# Designing a minibinder for a T9SS sorting domain protein

The target is a T9SS type A sorting domain-containing protein from Ignavibacteria.

Target sequence: MEAEITVAGVPEGFTLGENYPNPFGGGVSGDGTGGISGDNTGTKIPFTVNETSPVKLTVYSSAGALVATLFEGTAEGGREYTITFNPREESSGVYFYRLETDKHSRTRKMLYLK

Starting binder sequence: SRRERYTLAELRRVFDRYRERVARRYGPDSLEMQEARGLEYMFFFDGRGRSDEDYEELASEPEAEEAFAEVLAQ

Here is the predicted structure of the unmutated complex.
Amino acid sequence: MEAEITVAGVPEGFTLGENYPNPFGGGVSGDGTGGISGDNTGTKIPFTVNETSPVKLTVYSSAGALVATLFEGTAEGGREYTITFNPREESSGVYFYRLETDKHSRTRKMLYLK
Amino acid sequence: SRRERYTLAELRRVFDRYRERVARRYGPDSLEMQEARGLEYMFFFDGRGRSDEDYEELASEPEAEEAFAEVLAQ
């Protein structure tokens, strides 16, 4: 586990985890000989906030187009959230998910292989 | 350190060098280029994208780390 020292005035106030699986999508499973993700092609995005606060979790394409808003509302402090993203008509490619609070934001990338 | 303030010109050079390195190593139509362009977009997304977290995410890419080192060594 890697810990960072947070100075006053710059703490994130939340965690945004790596999505799993990654890569994700139908193209990740085996090629017809018994794929592992045959009934689930999405990915899960974990996050927490330190204190109850409004948050927004959004997915963007590599060209910056809004793909989905996965969560928008008040998140309870200390509670683990696991939000599912299931692309419907998106192309294979790199996507970005971004968690925003009123003070901070964090962006991570994920790879979709439909 | 890379956390110190960068001018806009320096940041532009970082992203130019990052994309150049990615294009040479992986090609201009690679997934790595999609990553590089997307990271650039998200870095400047709402006009404030220079948080410590944004720099850390960018610097986790080897070609971007090399670009930062190159530009700051100037």

Every structure and binding effect here is a model's prediction, not an experimental finding.

## Mutant 1

The binder's E35, in helix 2, rests against target V94 and K109. Does swapping E to R at position 35 give better affinity?

No, predicted affinity is far poorer, and the model cannot place the binder reliably. A long, positive side chain probably sits badly beside K109.

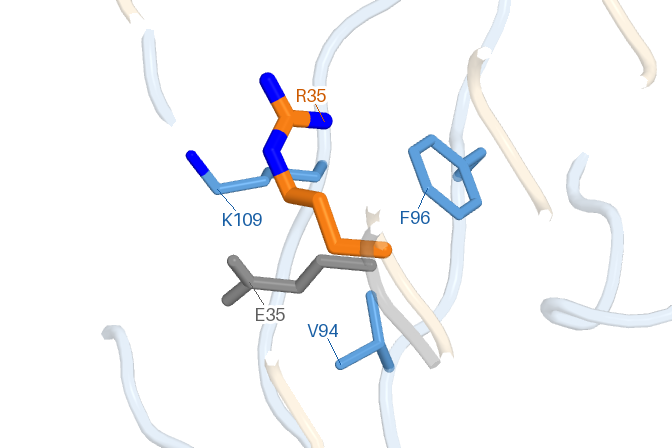
E to R at position 35, laid onto the earlier pose, with the old side chain gray, the new one orange and target V94, F96 and K109 blue. In every panel, a dashed line is a polar contact in that particular model; the discussion ignores those that don't recur across predictions.

## Mutant 2

Also in helix 2, L31 leans on target L111, while R37 grazes target S62. What is the net effect of L to M at position 31 with R to F at position 37?

A large predicted loss in binding. No dependable pose emerges, so contacts cannot tell us which swap is responsible.

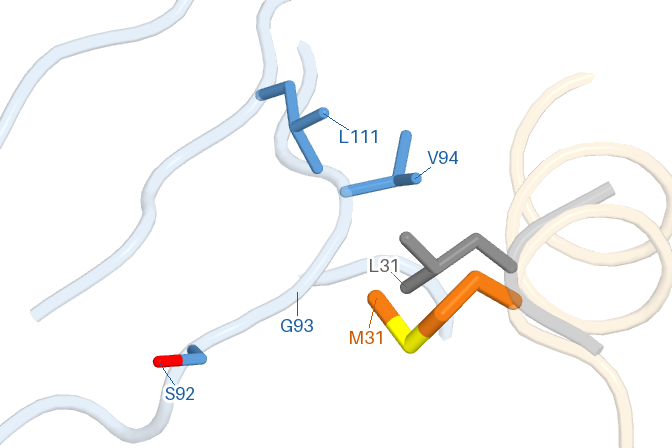
L to M at position 31, laid onto the earlier pose near target V94 and L111.

## Mutant 3

The binder still has E35 against target V94 and K109. Is E to S at position 35 good or bad news for binding?

Good news, the model predicts, and this becomes the best design so far. S35 keeps the V94 contact and hydrogen-bonds to K109. A small polar group may fit this spot better than a long charged one.

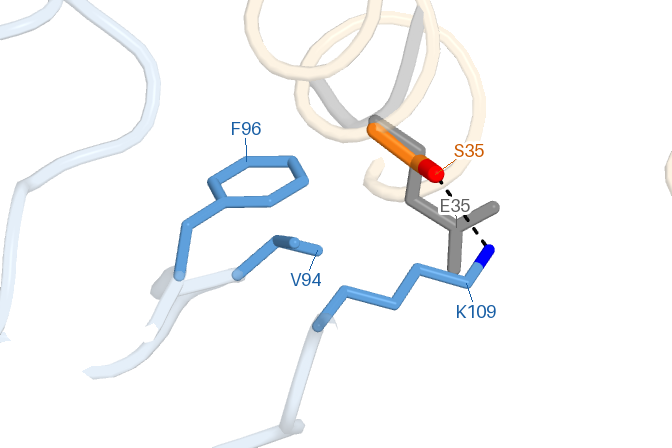
E to S at position 35, with target V94, F96 and K109.

## Mutant 4

E61, in a binder loop, forms a salt bridge with target K109. With E to I at position 61, does the mutant bind more or less avidly?

Less avidly, by prediction. I61 makes no lasting contact. Binder D54 gains a hydrogen bond to the backbone of target T107, but that apparently cannot replace the charge pair.

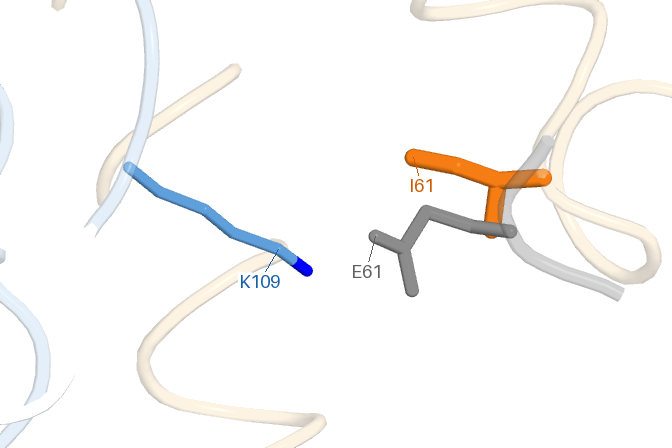
E to I at position 61, with target K109.

## Mutant 5

D54, in the binder's helix 3, only brushes target S105, R106 and T107. What's the outcome of D to N at position 54?

A reduction in predicted binding. N54 hydrogen-bonds to T107, but the pose shifts: binder F45 leaves target Y60, and binder E4 and Y6 pair backbones with target V7 and I5. Losing a negative charge near R106 may outweigh the new bonds.

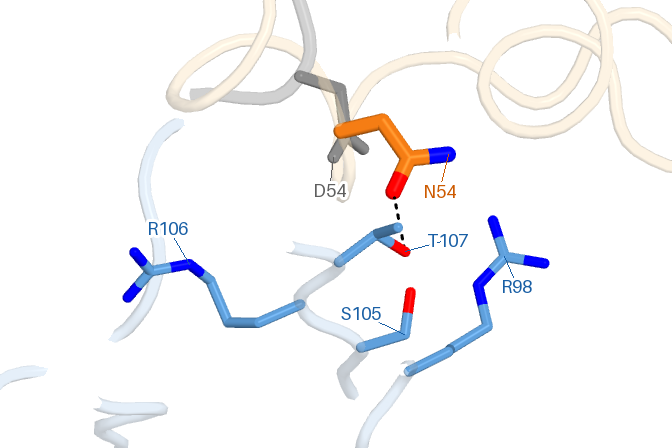
D to N at position 54, with target S105, R106 and T107.

## Mutant 6

E53, also in helix 3, lies near the like-charged target E12. Should we expect weaker or stronger binding from E to Q at position 53?

Weaker, the model says. Q53 touches E12 and hydrogen-bonds to target R106, but the binder moves, losing its F45 contact with target R98 and its R48 salt bridge with target E100. The acid's attraction to R106 may matter more than its repulsion from E12.

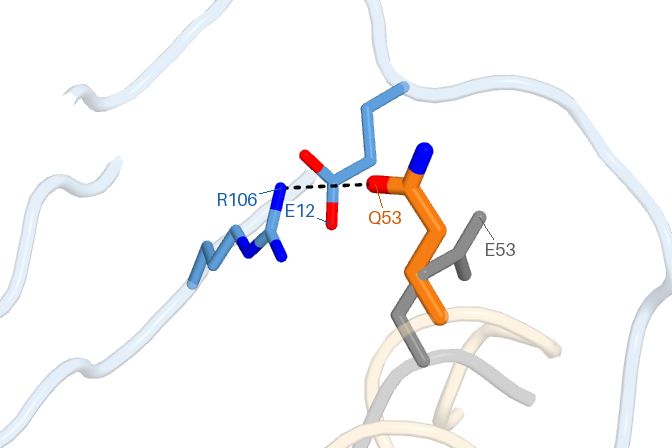
E to Q at position 53, with target E12 and R106.

## Mutant 7

Binder L31 touches target V94 and L111, and E57, in helix 3, forms a salt bridge with target R106. Do L to Y at position 31 and E to Q at position 57 improve affinity?

Yes, predicted affinity is better, and both swaps are kept. Y31 spreads over target G93, L111 and L113, while Q57 hydrogen-bonds to the target's T107 backbone. These contacts seem to outweigh the lost salt bridges to target R106 and E100, though neither swap can take the credit alone.

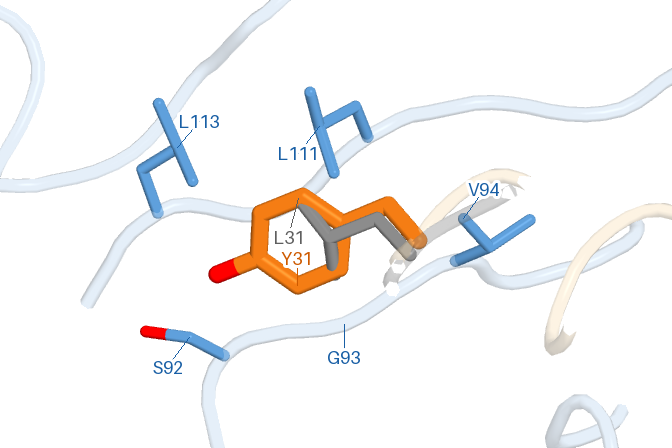
L to Y at position 31, with target G93, V94, L111 and L113.

## Mutant 8

In helix 2, Q34 touches target S62 and V94 and hydrogen-bonds to the V94 backbone, while S35 bonds to target K109. What is the net effect of Q to Y at position 34 with S to E at position 35?

A large predicted loss, with no trustworthy pose. The mutant undoes a helpful swap and replaces a backbone-binding amide with a bulky ring, and either could hurt.

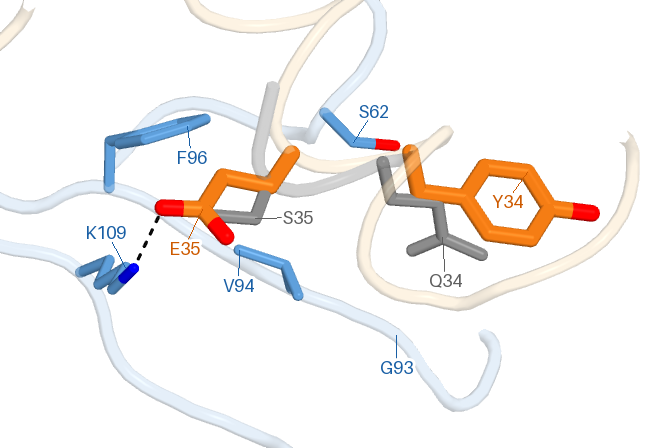
Q to Y at position 34 and S to E at position 35, with target S62, V94 and K109.

## Mutant 9

Further along helix 2, Y41 rests on target G64, and M42 on target Y60, F96, R98 and T107. Are Y to F at position 41 and M to F at position 42 good or bad news?

Good news for predicted binding, making this the best design so far. F41 stays on G64, and F42 contacts Y60, G64, F96 and T107. Binder Y31 also reaches target S92, though F45 leaves Y60. A ring at 42 plausibly suits its aromatic neighbors, but the swaps are only tested together.

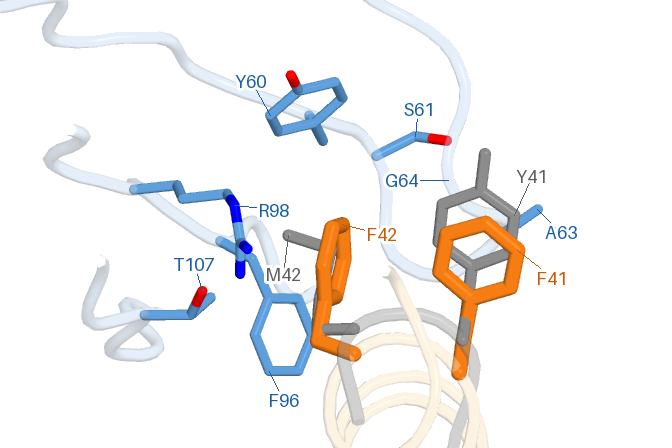
Y to F at position 41 and M to F at position 42, with target Y60, G64 and F96.

## Mutant 10

The binder's loop residue S51 has no regular partner, while E61 pairs with target K109. Do S to V at position 51 and E to R at position 61 make binding more or less avid?

Far less avid, in the prediction. V51 meets target V7 in a shifted pose, R61 finds no stable partner, and binder F42 and F45 lose target G64 and R98, respectively. Reversing the charge facing K109 is a likely contributor.

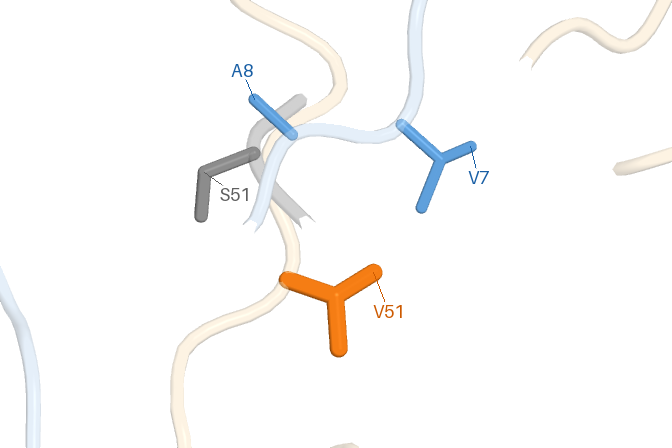
S to V at position 51, with the old binder laid onto the new pose near target V7 and A8.

## Mutant 11

Binder E61 keeps its salt bridge to target K109 in the best design so far. What's the outcome of E to Y at position 61?

A large reduction in predicted binding. Y61 lies against K109, but binder Y31 loses target S92 and F42 loses target G64. As with isoleucine, a neutral side chain seems a poor substitute for the acid.

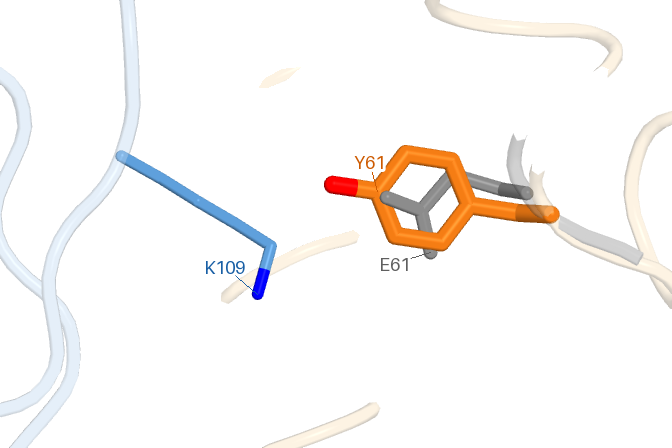
E to Y at position 61, with target K109.

## Mutant 12

Binder E53 sits against target R106 and near target E12, while D54 skims R106. Should we expect weaker or stronger binding from E to W at position 53 with D to Q at position 54?

Weaker binding is predicted. W53 still touches R106, but Q54 has no consistent contact, and the pose shifts, breaking binder Q57's bond to target T107. Removing two acids beside an arginine may be the cost.

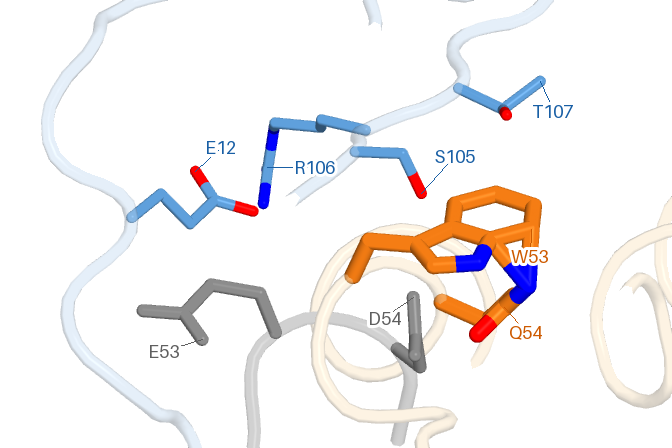
E to W at position 53 and D to Q at position 54, with the old binder laid onto the new pose near target E12 and R106.

## Mutant 13

Binder Q34 bonds to the target's V94 backbone, and G38, a helical turn later, lightly touches target S62 and F96. Do Q to H at position 34 and G to W at position 38 improve affinity?

No, predicted affinity is far poorer, and the binder's placement becomes uncertain. Tryptophan may not fit where glycine lets the helix approach closely, and histidine may miss the backbone bond.

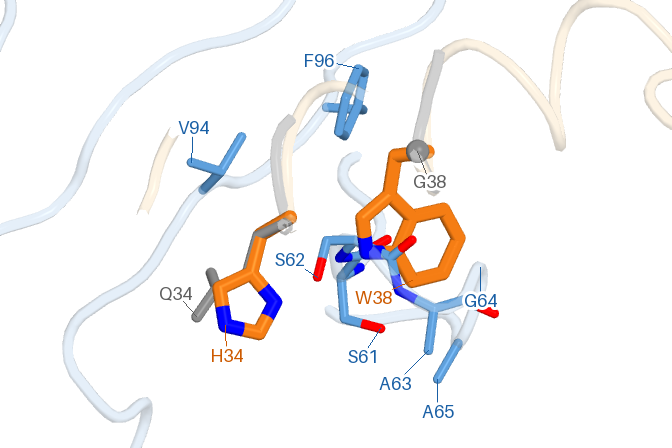
Q to H at position 34 and G to W at position 38, laid onto the earlier pose near target S62, V94 and F96.

## Mutant 14

Binder F42 covers target Y60, G64, F96 and T107, while loop residue R48 hydrogen-bonds to the target's H104 backbone. What is the net effect of F to E at position 42 with R to Y at position 48?

A large predicted loss, without a reliable pose. Burying a charge on an aromatic patch is probably costly, though losing R48 may also matter.

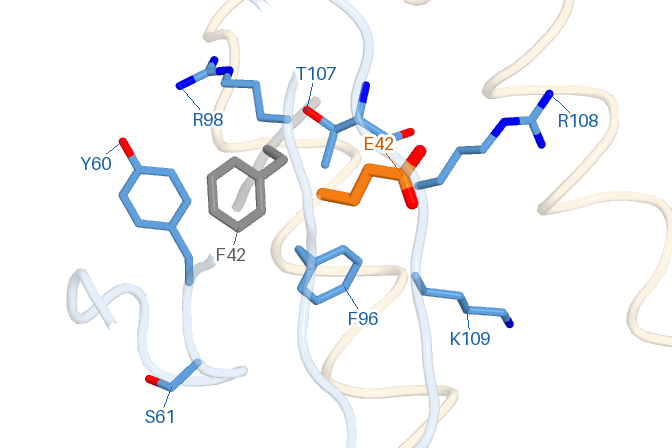
F to E at position 42, with target Y60, F96 and T107.

## Mutant 15

L39, in helix 2, rests on target F96, and E61 pairs with target K109. Are L to P at position 39 and E to Q at position 61 good or bad news?

Very bad news for predicted binding. Neither new residue holds a contact, and the pose shifts, costing binder Y31, F42 and F45 one contact each. Proline tends to disrupt helices, and glutamine cannot form the salt bridge.

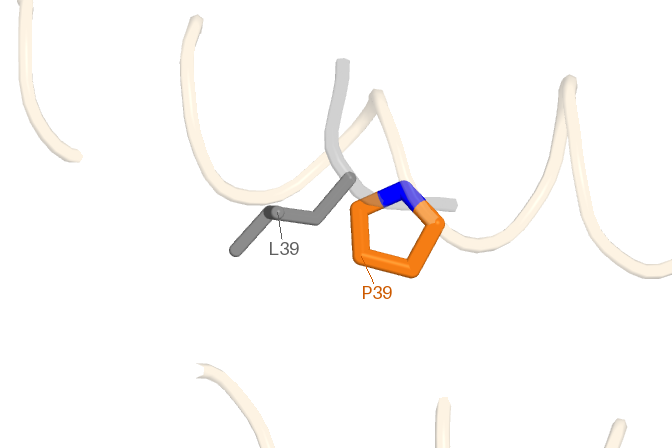
L to P at position 39, with the old binder laid onto the new pose.

## Mutant 16

Binder Y31 covers target S92, G93, L111 and L113, and E53 touches target R106. Do Y to M at position 31 and E to Y at position 53 make binding more or less avid?

Far less avid, the model predicts. M31 keeps its neighbors except G93, while Y53 leaves R106 and merely grazes target G9. The pose shifts, as with the earlier swaps at 53, so the missing acid may share the blame.

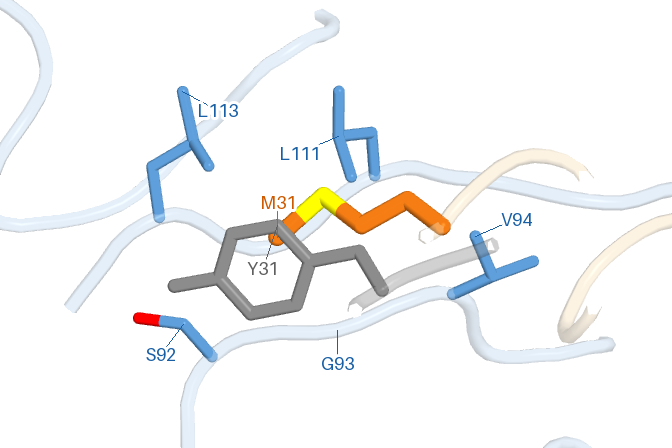
Y to M at position 31, with target S92, G93, L111 and L113.

## Mutant 17

Binder S35 touches target V94 and hydrogen-bonds to target K109, while R48 bonds to the target's H104 backbone. What's the outcome of S to N at position 35 with R to L at position 48?

A large predicted reduction in binding. N35 touches V94 and K109 without the hydrogen bond, L48 has no lasting partner, and binder F42 loses target G64. Giving up two hydrogen bonds probably explains much of the drop.

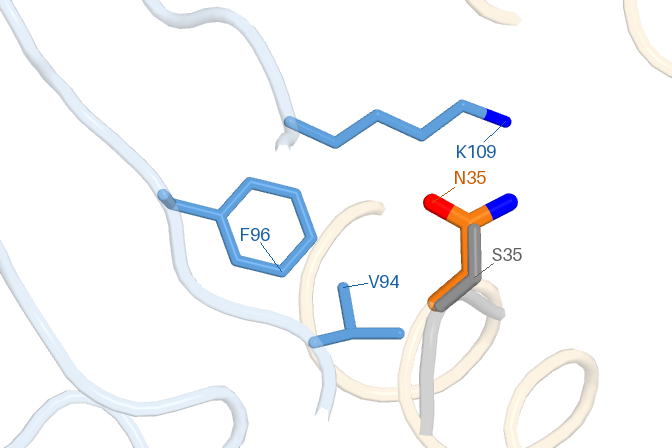
S to N at position 35, with target V94, F96 and K109.

## Mutant 18

Binder Q34 bonds to the target's V94 backbone, and F42 sits on target Y60, G64, F96 and T107. Should we expect weaker or stronger binding from Q to L at position 34 with F to W at position 42?

Much weaker, by prediction. The binder adopts a different pose, with L34 making no steady contact and W42 over target V94, K109 and L111. Leucine cannot make the side-chain hydrogen bond, and tryptophan may be too big for the original site.

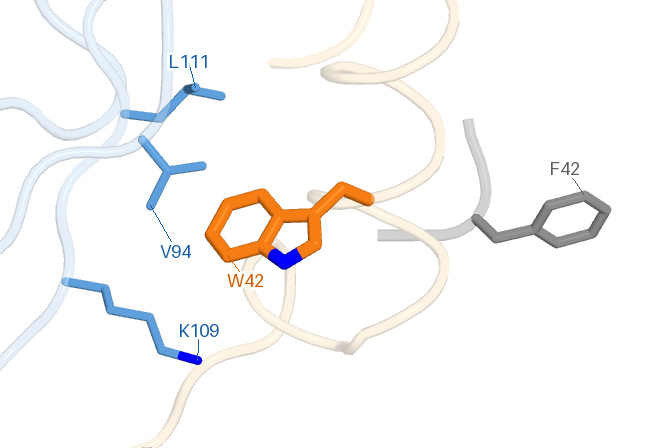
F to W at position 42, with the old binder laid onto the new pose near target V94, K109 and L111.

## The best design

Mutant 9 is the overall best, carrying Y31, S35, F41, F42 and Q57. It is predicted to bind far better than the starting design, and the model is confident of its interface.

Final binder sequence: SRRERYTLAELRRVFDRYRERVARRYGPDSYEMQSARGLEFFFFFDGRGRSDEDYEQLASEPEAEEAFAEVLAQ

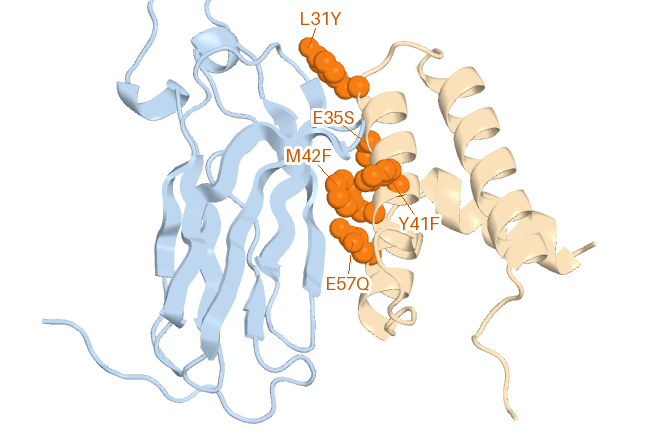
The final complex, with the target pale blue, the binder pale orange and the changed side chains as orange spheres.

## What this target wants

The predictions favor a helix that lays rings and nonpolar side chains across the target's strands: binder Y31 on L111 and L113, L39 on F96, F41 on G64, and F42 by Y60 and F96. Among these, they favor an amide at 34 for the target's V94 backbone, a small hydroxyl at 35 for K109, and probably glycine at 38.

Polar contacts complete the modelled interface. Binder D46 pairs with target R98, R48 and Q57 bond to the H104 and T107 backbones, and E61 pairs with K109. Single swaps support keeping acids at 53, 54 and 61.

The predictions disfavor arginine at 35 and any tested replacement for those acids. Less certainly, since these come in pairs of swaps, they argue against replacing Q34 or R48, bulk at 38, proline at 39, and a charge or an oversized ring at 42.